# Mutating a nanobody against a fungal LisH domain-containing protein

The site on this LisH domain-containing protein from Agaricomycetes asks a binder to handle two kinds of chemistry at once. A helical face presents small or nonpolar residues, while the neighboring strand exposes backbone hydrogen-bonding groups and acidic side chains. One binder surface must cover the former and leave the latter with suitable partners or water. Every structure and outcome here is computed, and none has experimental confirmation.

Target sequence: MAVLPGKSSSDPVDGNLAATYTLIYSFLTKHSHTKAAEALKKSAKDVVVLKDNMEVDGPSLDRIVKEWKTLAPK

Starting nanobody: QVQLVESGGGLVQAGGSLRLSCAASGFTVSSNDMYWYRQAPGKEREWVAAILAIGGTIRYADSVKGRFTISRDNAKNTVYLQMNSLKPEDTAVYYCNVAIRLGGFLTVFYWGQGTQVTVSA

In silico complex, binder last:
């Protein structure tokens, strides 16, 4: 089976899952939830590398929640 | 695990040359946009050069055009910055950076630890 991104049922690299963990990590660190952020980093290590010096470009988790009907596909 | 390791910095006289290397692991340099940034003491980090995944497009900051050349060696998974005609104002810590797309909407940036370049008069 090809190791391609995209549609594969239990694909080990799910771009949406990696993005979800990144959004949660950014939310936790932004709100000074340091212990929770470190626990998430350990739990997510097989999906995405979370680092305290990483920068993220794109909507934040709280913006997505606030404006979801504007951001959602139609 | 995503990792970027810069090397090749040092002390050089004005007019001299250095080549910086950024050895990458955990991702493929040809498949992601790669950047060099620099930060002088007391100043904001500034962009220097980019080599983009799509088309291999290369861009430079105006302050380094004609003097610096970014390149990559896909077999070694390494990005280079050839710095010629160095000036004292090029003195800075130089950082390698990668942009990785997640979920089609989020971009995460990973940084190396940096390498010091000092250009003496």
């Amino acid at each position: 089976m090809a190791v391609l991104p995209g549609k594969s049922s239990s694909d080990p690299v799910d771009g949406n899952l990696a993005a979800t963990y990144t959004l949660i990590y950014s939310f936790l660190t932004k709100h000074s939830h340091t212990k929770a952020a470190e626990a998430l980093k350990k739990s997510a290590k097989d999906v995405v590398v979370l680092k305290d010096n990483m920068e993220v470009d794109g909507p934040s988790l709280d913006r997505i929640v606030k404006e979801w009907k504007t951001l959602a596909p139609k | 695990q995503v990792q970027l390791v810069e090397s090749g910095g040092g002390l050089v006289q004005a007019g001299g040359s250095l080549r910086l290397s950024c050895a990458a692991s955990g991702f493929t340099v040809s498949s992601n946009d790669m950047y060099w940034y620099r930060q002088a003491p007391g100043k904001e980090r500034e962009w220097v050069a980019a080599i983009l995944a799509i088309g291999g497009t290369i861009r430079y900051a105006d302050s380094v055009k004609g003097r610096f050349t970014i390149s990559r060696d896909n077999a070694k998974n390494t990005v280079y910055l050839q710095m010629n005609s160095l000036k004292p104002e090029d003195t800075a810590v130089y950082y390698c950076n990668v942009a990785i797309r997640l979920g089609g909407f989020l971009t995460v940036f990973y940084w190396g630890q940096g390498t010091q370049v000092t250009v003496s008069a």

Numbering is sequential along each chain and follows no antibody scheme. Initially, the binder's CDR3 lies across the target's helical A18, A19, T22 and L23, pairs with the backbone of strand residues E55 and D57, and reaches loop residue V49. All mutations are in the binder, and each mutant is compared with the incumbent, the best design so far.

## 1. L106H and F109H

L106H with F109H: probably a much worse binder. In the incumbent, L106 nestles among target A19, T22, L23, V56 and G58, while F109 lies against E55 and D57. The mutant cannot be placed reliably. A polar imidazole plausibly suits the largely nonpolar surroundings of 106 poorly, although either histidine could be responsible.

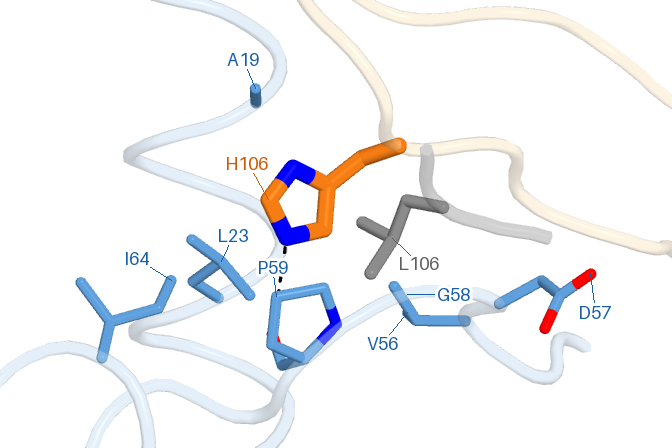
L106H near target A19, L23 and V56, with the old side chain gray, the new one orange and target residues blue. In every panel, a dashed line is a polar contact in that particular model; some don't hold up in repeat predictions, and the text doesn't count them.

## 2. F105T and F109Y

When F105T and F109Y are modeled, the complex is destabilized. F105 covers target A19, L23 and P59, a nonpolar patch that a small, polar threonine would probably leave exposed. Tyrosine only adds a hydroxyl to the ring beside E55 and D57, but without a dependable pose the two effects cannot be separated.

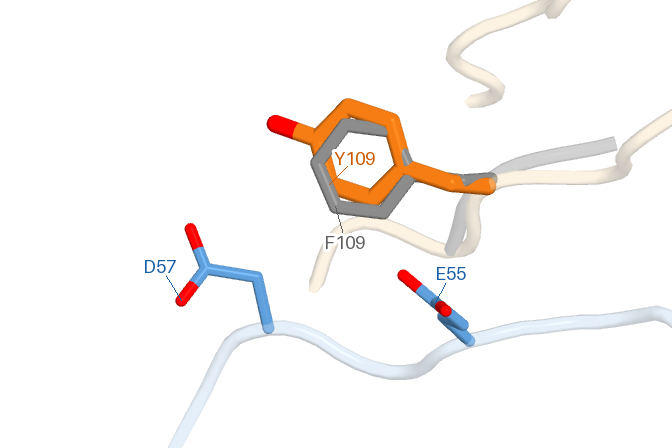
F109Y beside target E55 and D57.

## 3. V108I and Y110I

The V108I and Y110I substitutions are predicted to reduce affinity. Binder V108 touches target M54, and Y110 both rests against V49 and hydrogen-bonds to its backbone. The new arrangement is uncertain. Isoleucine has neither tyrosine's ring nor its hydroxyl, making 110 the likelier source of the loss.

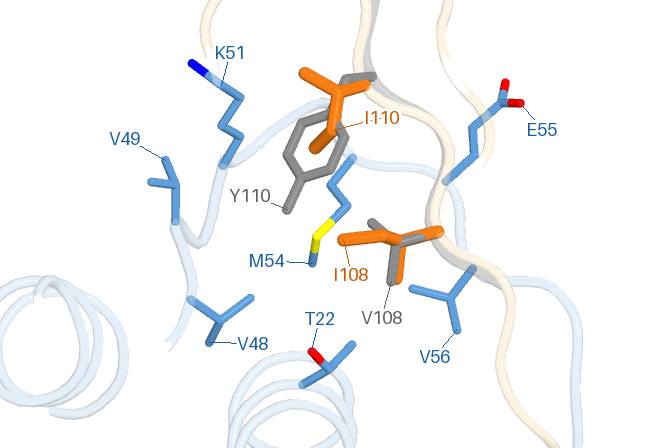
V108I and Y110I among target T22, V49, K51 and M54.

## 4. A99G and F109H

A99G with F109H: probably a better binder. Position 99 has no persistent target contact before or after. H109 keeps the backbone hydrogen bond to target E55 but gives up phenylalanine's packing against E55 and D57. The pose shifts, and binder Y110 gains contact with target M54. Glycine may let the loop settle differently, or histidine may better suit the acidic surroundings. Both mutations enter the incumbent.

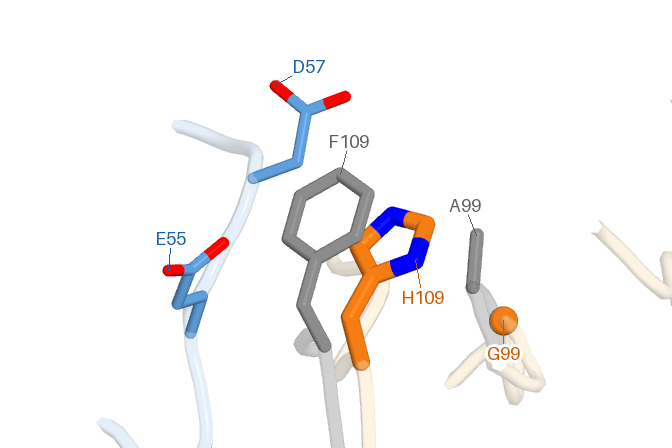
F109H and A99G, with target E55 and D57.

## 5. L106H and Y110F

Modeling L106H and Y110F strongly destabilizes the complex, leaving no trustworthy pose. Histidine again replaces the leucine between the target's helix and strand. Phenylalanine keeps the ring that meets target V49, K51 and M54, but lacks the hydroxyl available for hydrogen bonding. L106H has now appeared in two large losses, which casts suspicion on it without clearing Y110F.

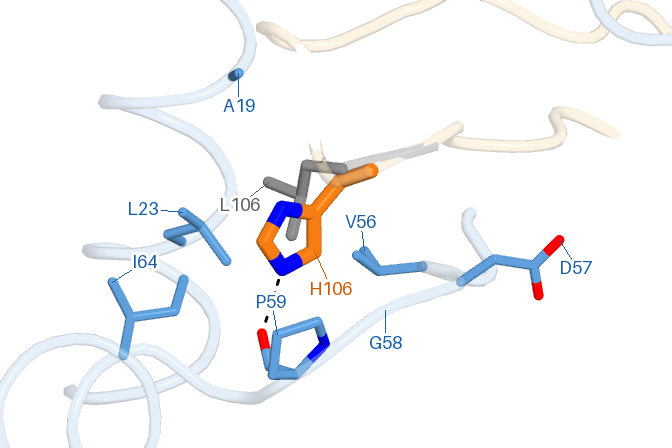
L106H among target A19, L23, V56 and G58.

## 6. S31H and L106A

The S31H and L106A substitutions sharply reduce predicted affinity, and the binder's position becomes uncertain. S31, in CDR1, has no regular target contact to lose. Shortening L106 to alanine, however, would vacate much of the space among target A19, T22, L23 and V56. This suggests that the position needs bulk as well as nonpolar character.

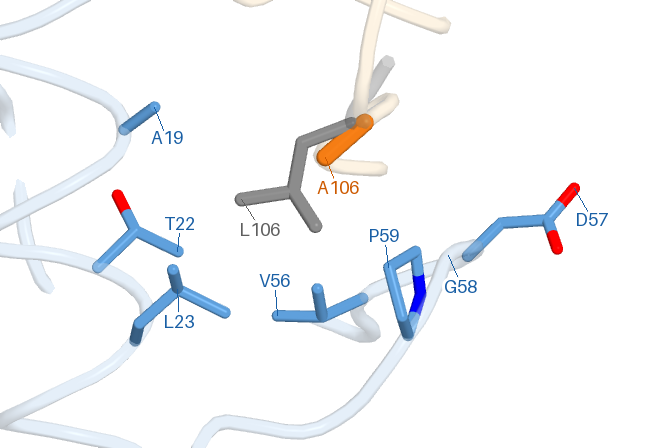
L106A laid onto the earlier design's pose, near target A19, T22, L23 and V56.

## 7. N32Q and Y110H

N32Q with Y110H: probably a worse binder. CDR1 position 32 makes no lasting contact in either form. H110 loses tyrosine's hydrogen bond to target V49 and its packing with V49, K51 and M54. Binder framework residue V2 also releases target V49 and K51, while binder W111 gains a hydrogen bond to E55. Tyrosine therefore appears to secure this end of the interface in a way the smaller ring cannot.

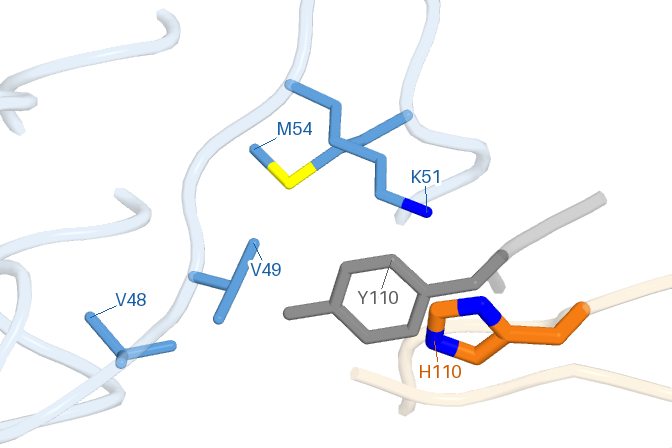
Y110H beside target V48, V49, K51 and M54.

## 8. N32R and I100L

When N32R and I100L are modeled, the complex is less stable. Neither position previously held the target. Now R32 grazes target D11 and P12, L100 brushes P12, and binder F27 forms a backbone hydrogen bond with target S10. These peripheral additions do not explain the loss, but they show that more contact need not improve a design.

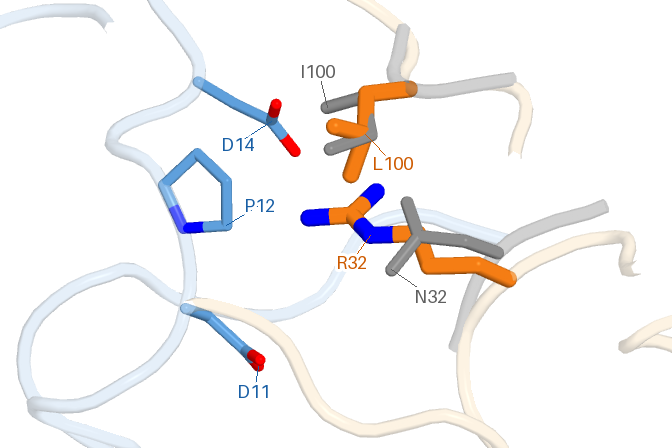
N32R and I100L near target D11, P12 and D14.

## 9. S31N and L106M

The S31N and L106M substitutions lower predicted affinity. Position 31 remains without a stable contact. M106 preserves leucine's contacts with target A19, T22, L23 and V56 but loses G58. A nonpolar side chain of similar size thus retains a defined pose, although branched leucine may fit more snugly than flexible methionine.

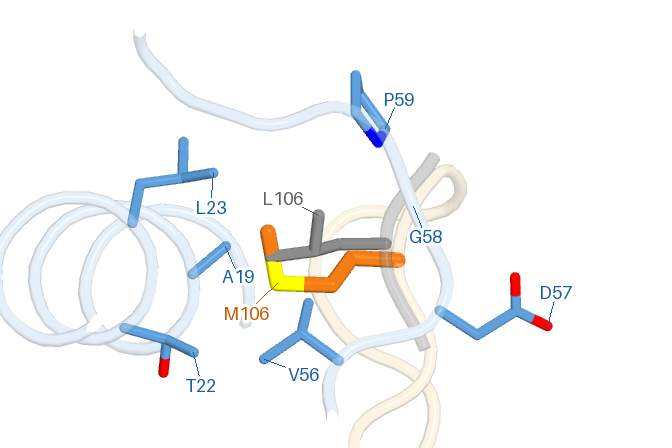
L106M among target A19, T22, L23, V56 and G58.

## 10. G103I and V108I

G103I with V108I: probably a stronger binder. I103 trades glycine's backbone hydrogen bond to target G15 for packing against G15 and A19. I108 keeps target M54 and, being a carbon longer than valine, also reaches T22. Binder F105 leaves target A19 and L23 and meets I64. Added nonpolar coverage of the helix plausibly outweighs the lost bond, though neither isoleucine can be credited alone. Both are carried forward.

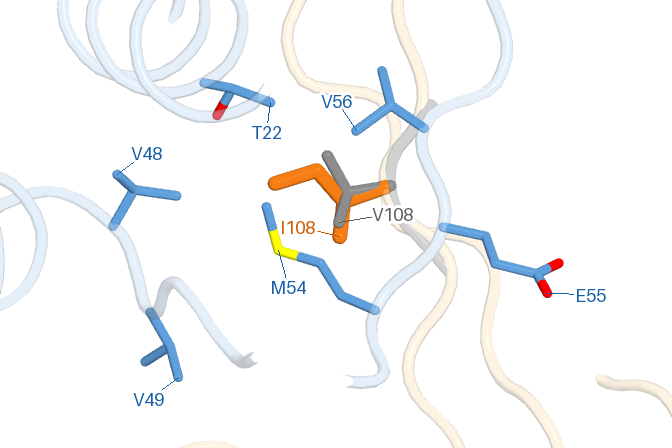
V108I near target T22, V49, M54 and V56.

## 11. F105W and T107A

When F105W and T107A are modeled, the complex is stabilized. W105 retains target P59 and I64 and recovers L23, suggesting that the larger indole spans a patch that phenylalanine now only partly covers. A107 keeps threonine's backbone hydrogen bond to target D57, which requires no particular side chain. The pair joins the incumbent, with the individual contributions unresolved.

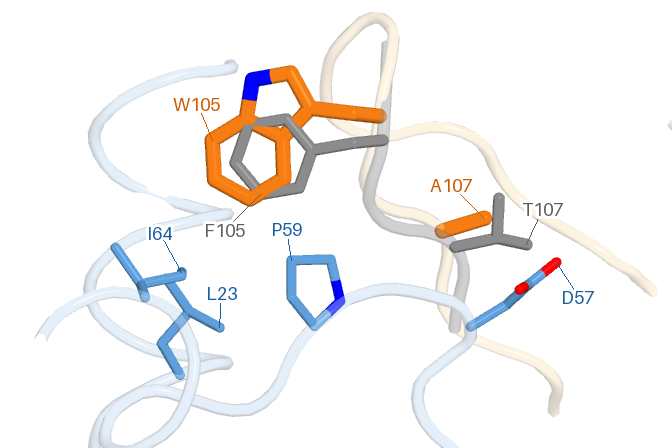
F105W and T107A with target L23, D57, P59 and I64.

## 12. I100S and A107I

The I100S and A107I substitutions are expected to reduce affinity greatly. I107 maintains the backbone bond to target D57, and S100, unlike isoleucine, hydrogen-bonds to the backbone of target V3. Binder R45 gains a salt bridge with target E55, and binder W111 a backbone hydrogen bond to N53. These gains leave the decline unexplained. Losing a nonpolar residue at 100 might disturb the loop itself.

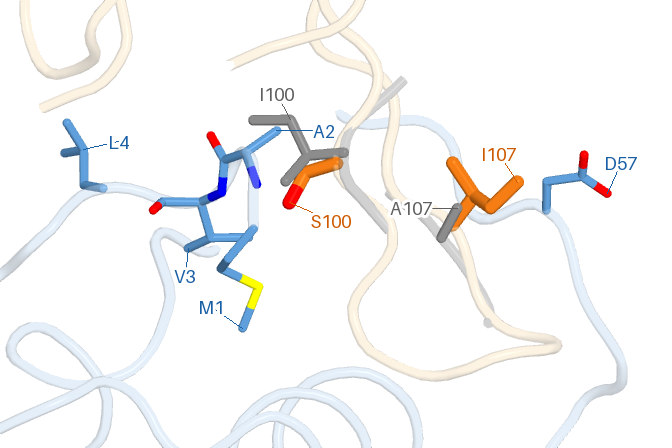
A107I and I100S with target V3, L4 and D57.

## 13. I100T and A107T

I100T with A107T: probably a weaker binder. T100 makes only glancing contact with target L4, G6 and K7, and the restored T107 bonds to the D57 backbone as alanine does. The contacts offer no clear cause. Leucine, serine and threonine at 100 have all accompanied losses, so isoleucine may help shape CDR3 without holding the target directly.

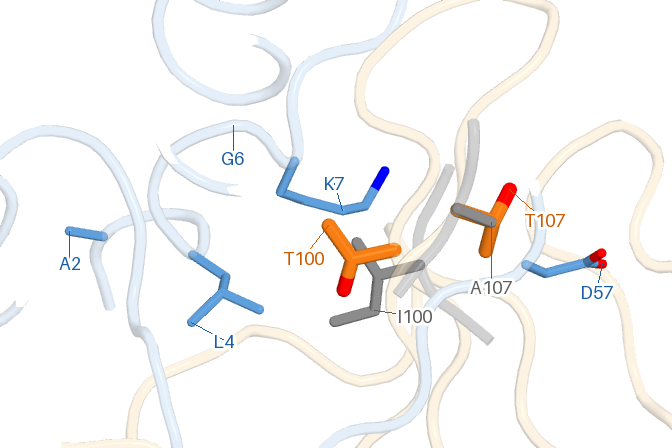
A107T and I100T with target L4, G6, K7 and D57.

## 14. L102R and Y110H

With L102R and Y110H modeled, the complex is greatly destabilized and its geometry unreliable. Binder L102 lies against target A18, A19 and T22, which offer arginine no countercharge. Y110H also repeats a mutation that accompanied detachment from target V49 in mutant 7. Both ends of the CDR3 contact surface may therefore be weakened.

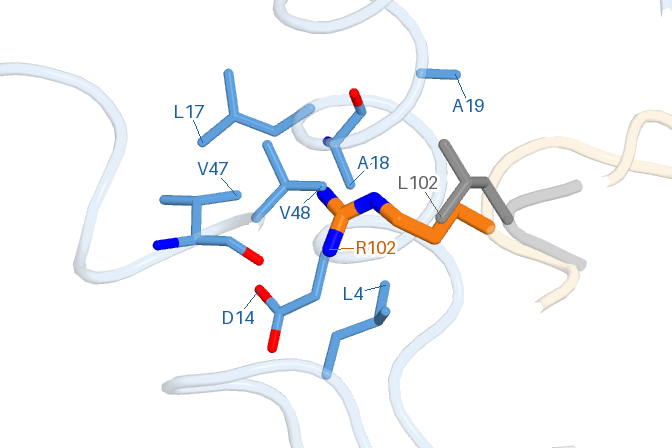
L102R laid onto the earlier design's pose, near target L17, A18 and A19.

## 15. L102Q and Y110L

The L102Q and Y110L substitutions markedly reduce predicted affinity, again without a credible pose. Glutamine is uncharged but would still bring a polar amide to the target's A18 and A19. Leucine keeps 110 nonpolar while giving up the flat ring and hydroxyl beside target V49. Either change could account for the loss.

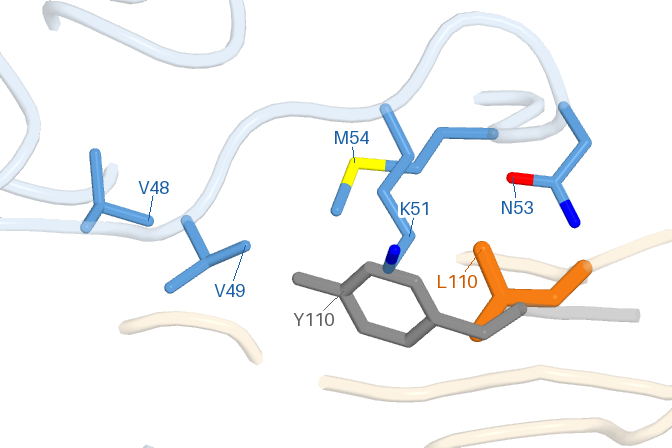
Y110L beside target V49, K51 and M54.

## 16. N32F and Y110V

N32F with Y110V: probably a far weaker binder, whose placement is unresolved. N32 has no consistent target contact, whereas Y110 spans target V49, K51 and M54. Valine is probably too short to do the same, and its side chain cannot hydrogen-bond. An effect of the new CDR1 ring cannot be excluded.

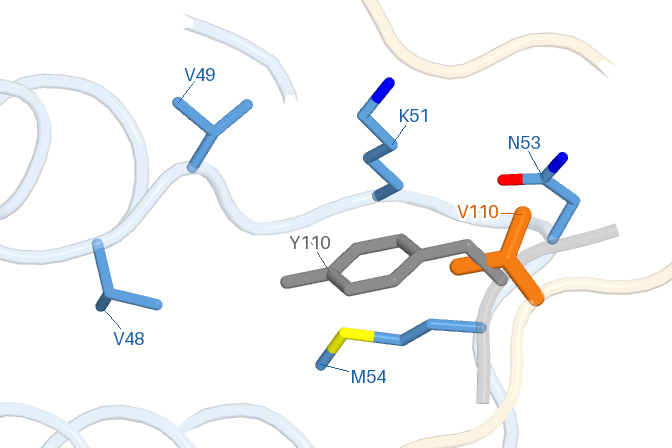
Y110V near target V48, V49, K51 and M54.

## 17. W105F and H109K

When W105F and H109K are modeled, the complex loses much of its stability. F105 keeps target P59 and I64 but loses L23, consistent with a preference for the larger ring. K109 retains the backbone bond to target E55 and lies against E55 and D57, yet no salt bridge appears despite the opposite charges. Binder W111 exchanges packing against E55 for a hydrogen bond. The penalty may come from either mutation.

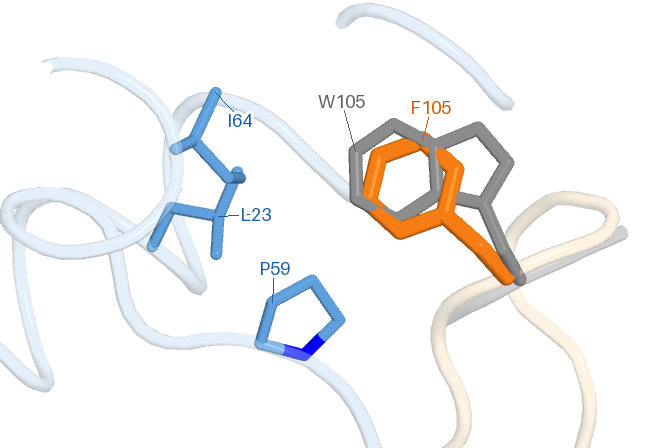
W105F beside target L23, P59 and I64.

## 18. I103S and A107S

The I103S and A107S substitutions substantially weaken predicted binding. I103 covers target G15, N16 and A19, whereas serine makes no sustained contact. S107 preserves the backbone bond to target D57. The visible loss is thus at 103, supporting the inference that nonpolar bulk is useful against this part of the helix.

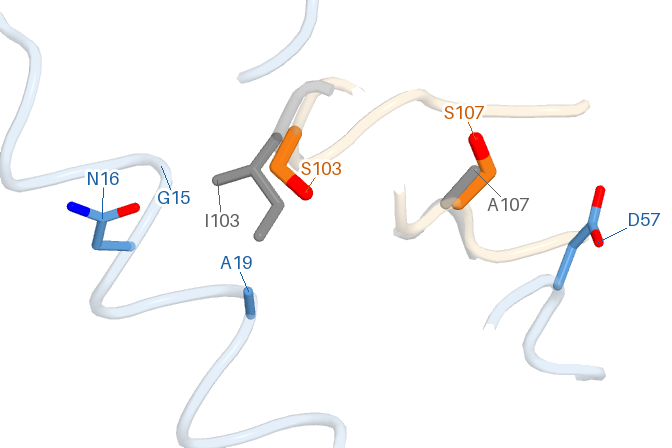
I103S and A107S with target G15, N16, A19 and D57.

## 19. I108V and H109K

I108V with H109K: probably a much worse binder. V108 still touches target M54 but no longer reaches T22, and binder L106 loses T22 as well. K109 keeps the backbone bond to target E55. Isoleucine's extra carbon may support packing against the helix, but lysine is shared with mutant 17 and could contribute to both large losses.

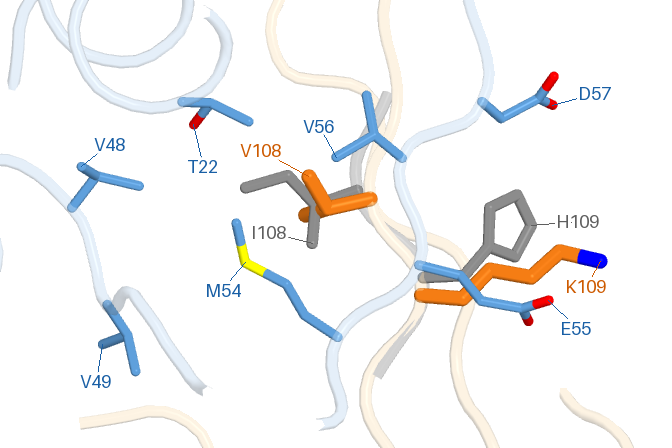
I108V and H109K with target T22, M54, E55 and D57.

## The resulting design

The best design overall is mutant 11, which carries A99G, G103I, F105W, T107A, V108I and F109H. It is predicted to bind far better than the starting nanobody, and its modeled interface is moderately confident.

Final sequence: QVQLVESGGGLVQAGGSLRLSCAASGFTVSSNDMYWYRQAPGKEREWVAAILAIGGTIRYADSVKGRFTISRDNAKNTVYLQMNSLKPEDTAVYYCNVGIRLIGWLAIHYWGQGTQVTVSA

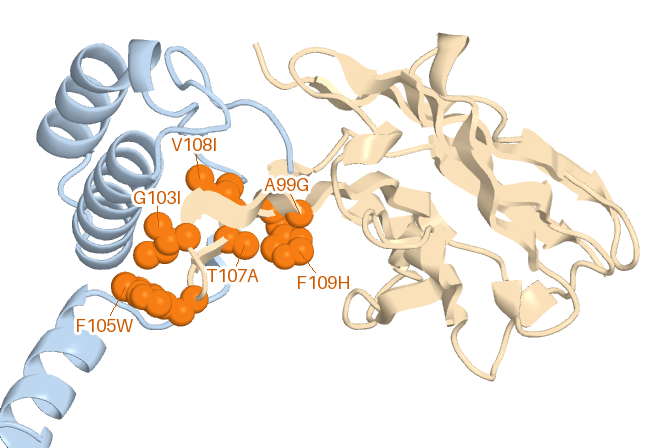
The final complex, with the target pale blue, the binder pale orange and side chains that differ from the start shown as orange spheres.

## What this target asks of a binder

The predictions favor a broad nonpolar CDR3 surface against the target's helical face. Binder L102 covers A18, A19 and T22, and I103 covers G15, N16 and A19. A large aromatic, W105, spans L23, P59 and I64. Branched L106 sits between helix and strand, and I108 links T22 to M54.

Along the strand, binder positions 107 and 109 hydrogen-bond through their backbones to target D57 and E55, with alanine and histidine in the preferred combination. At the target's V49 loop, the predictions favor tyrosine at 110, accompanied by binder V2. Every replacement of Y110 occurs in a poorer mutant.

Because mutations come in pairs, these preferences remain inferences. They argue against shrinking the nonpolar side chains or making them polar, replacing Y110 or I100, and adding lysine at 109 merely because acids are nearby. Extra contacts with the target's N-terminal segment bring no predicted gain in these mutants, whereas fuller coverage of the helix, with strand pairing intact, does.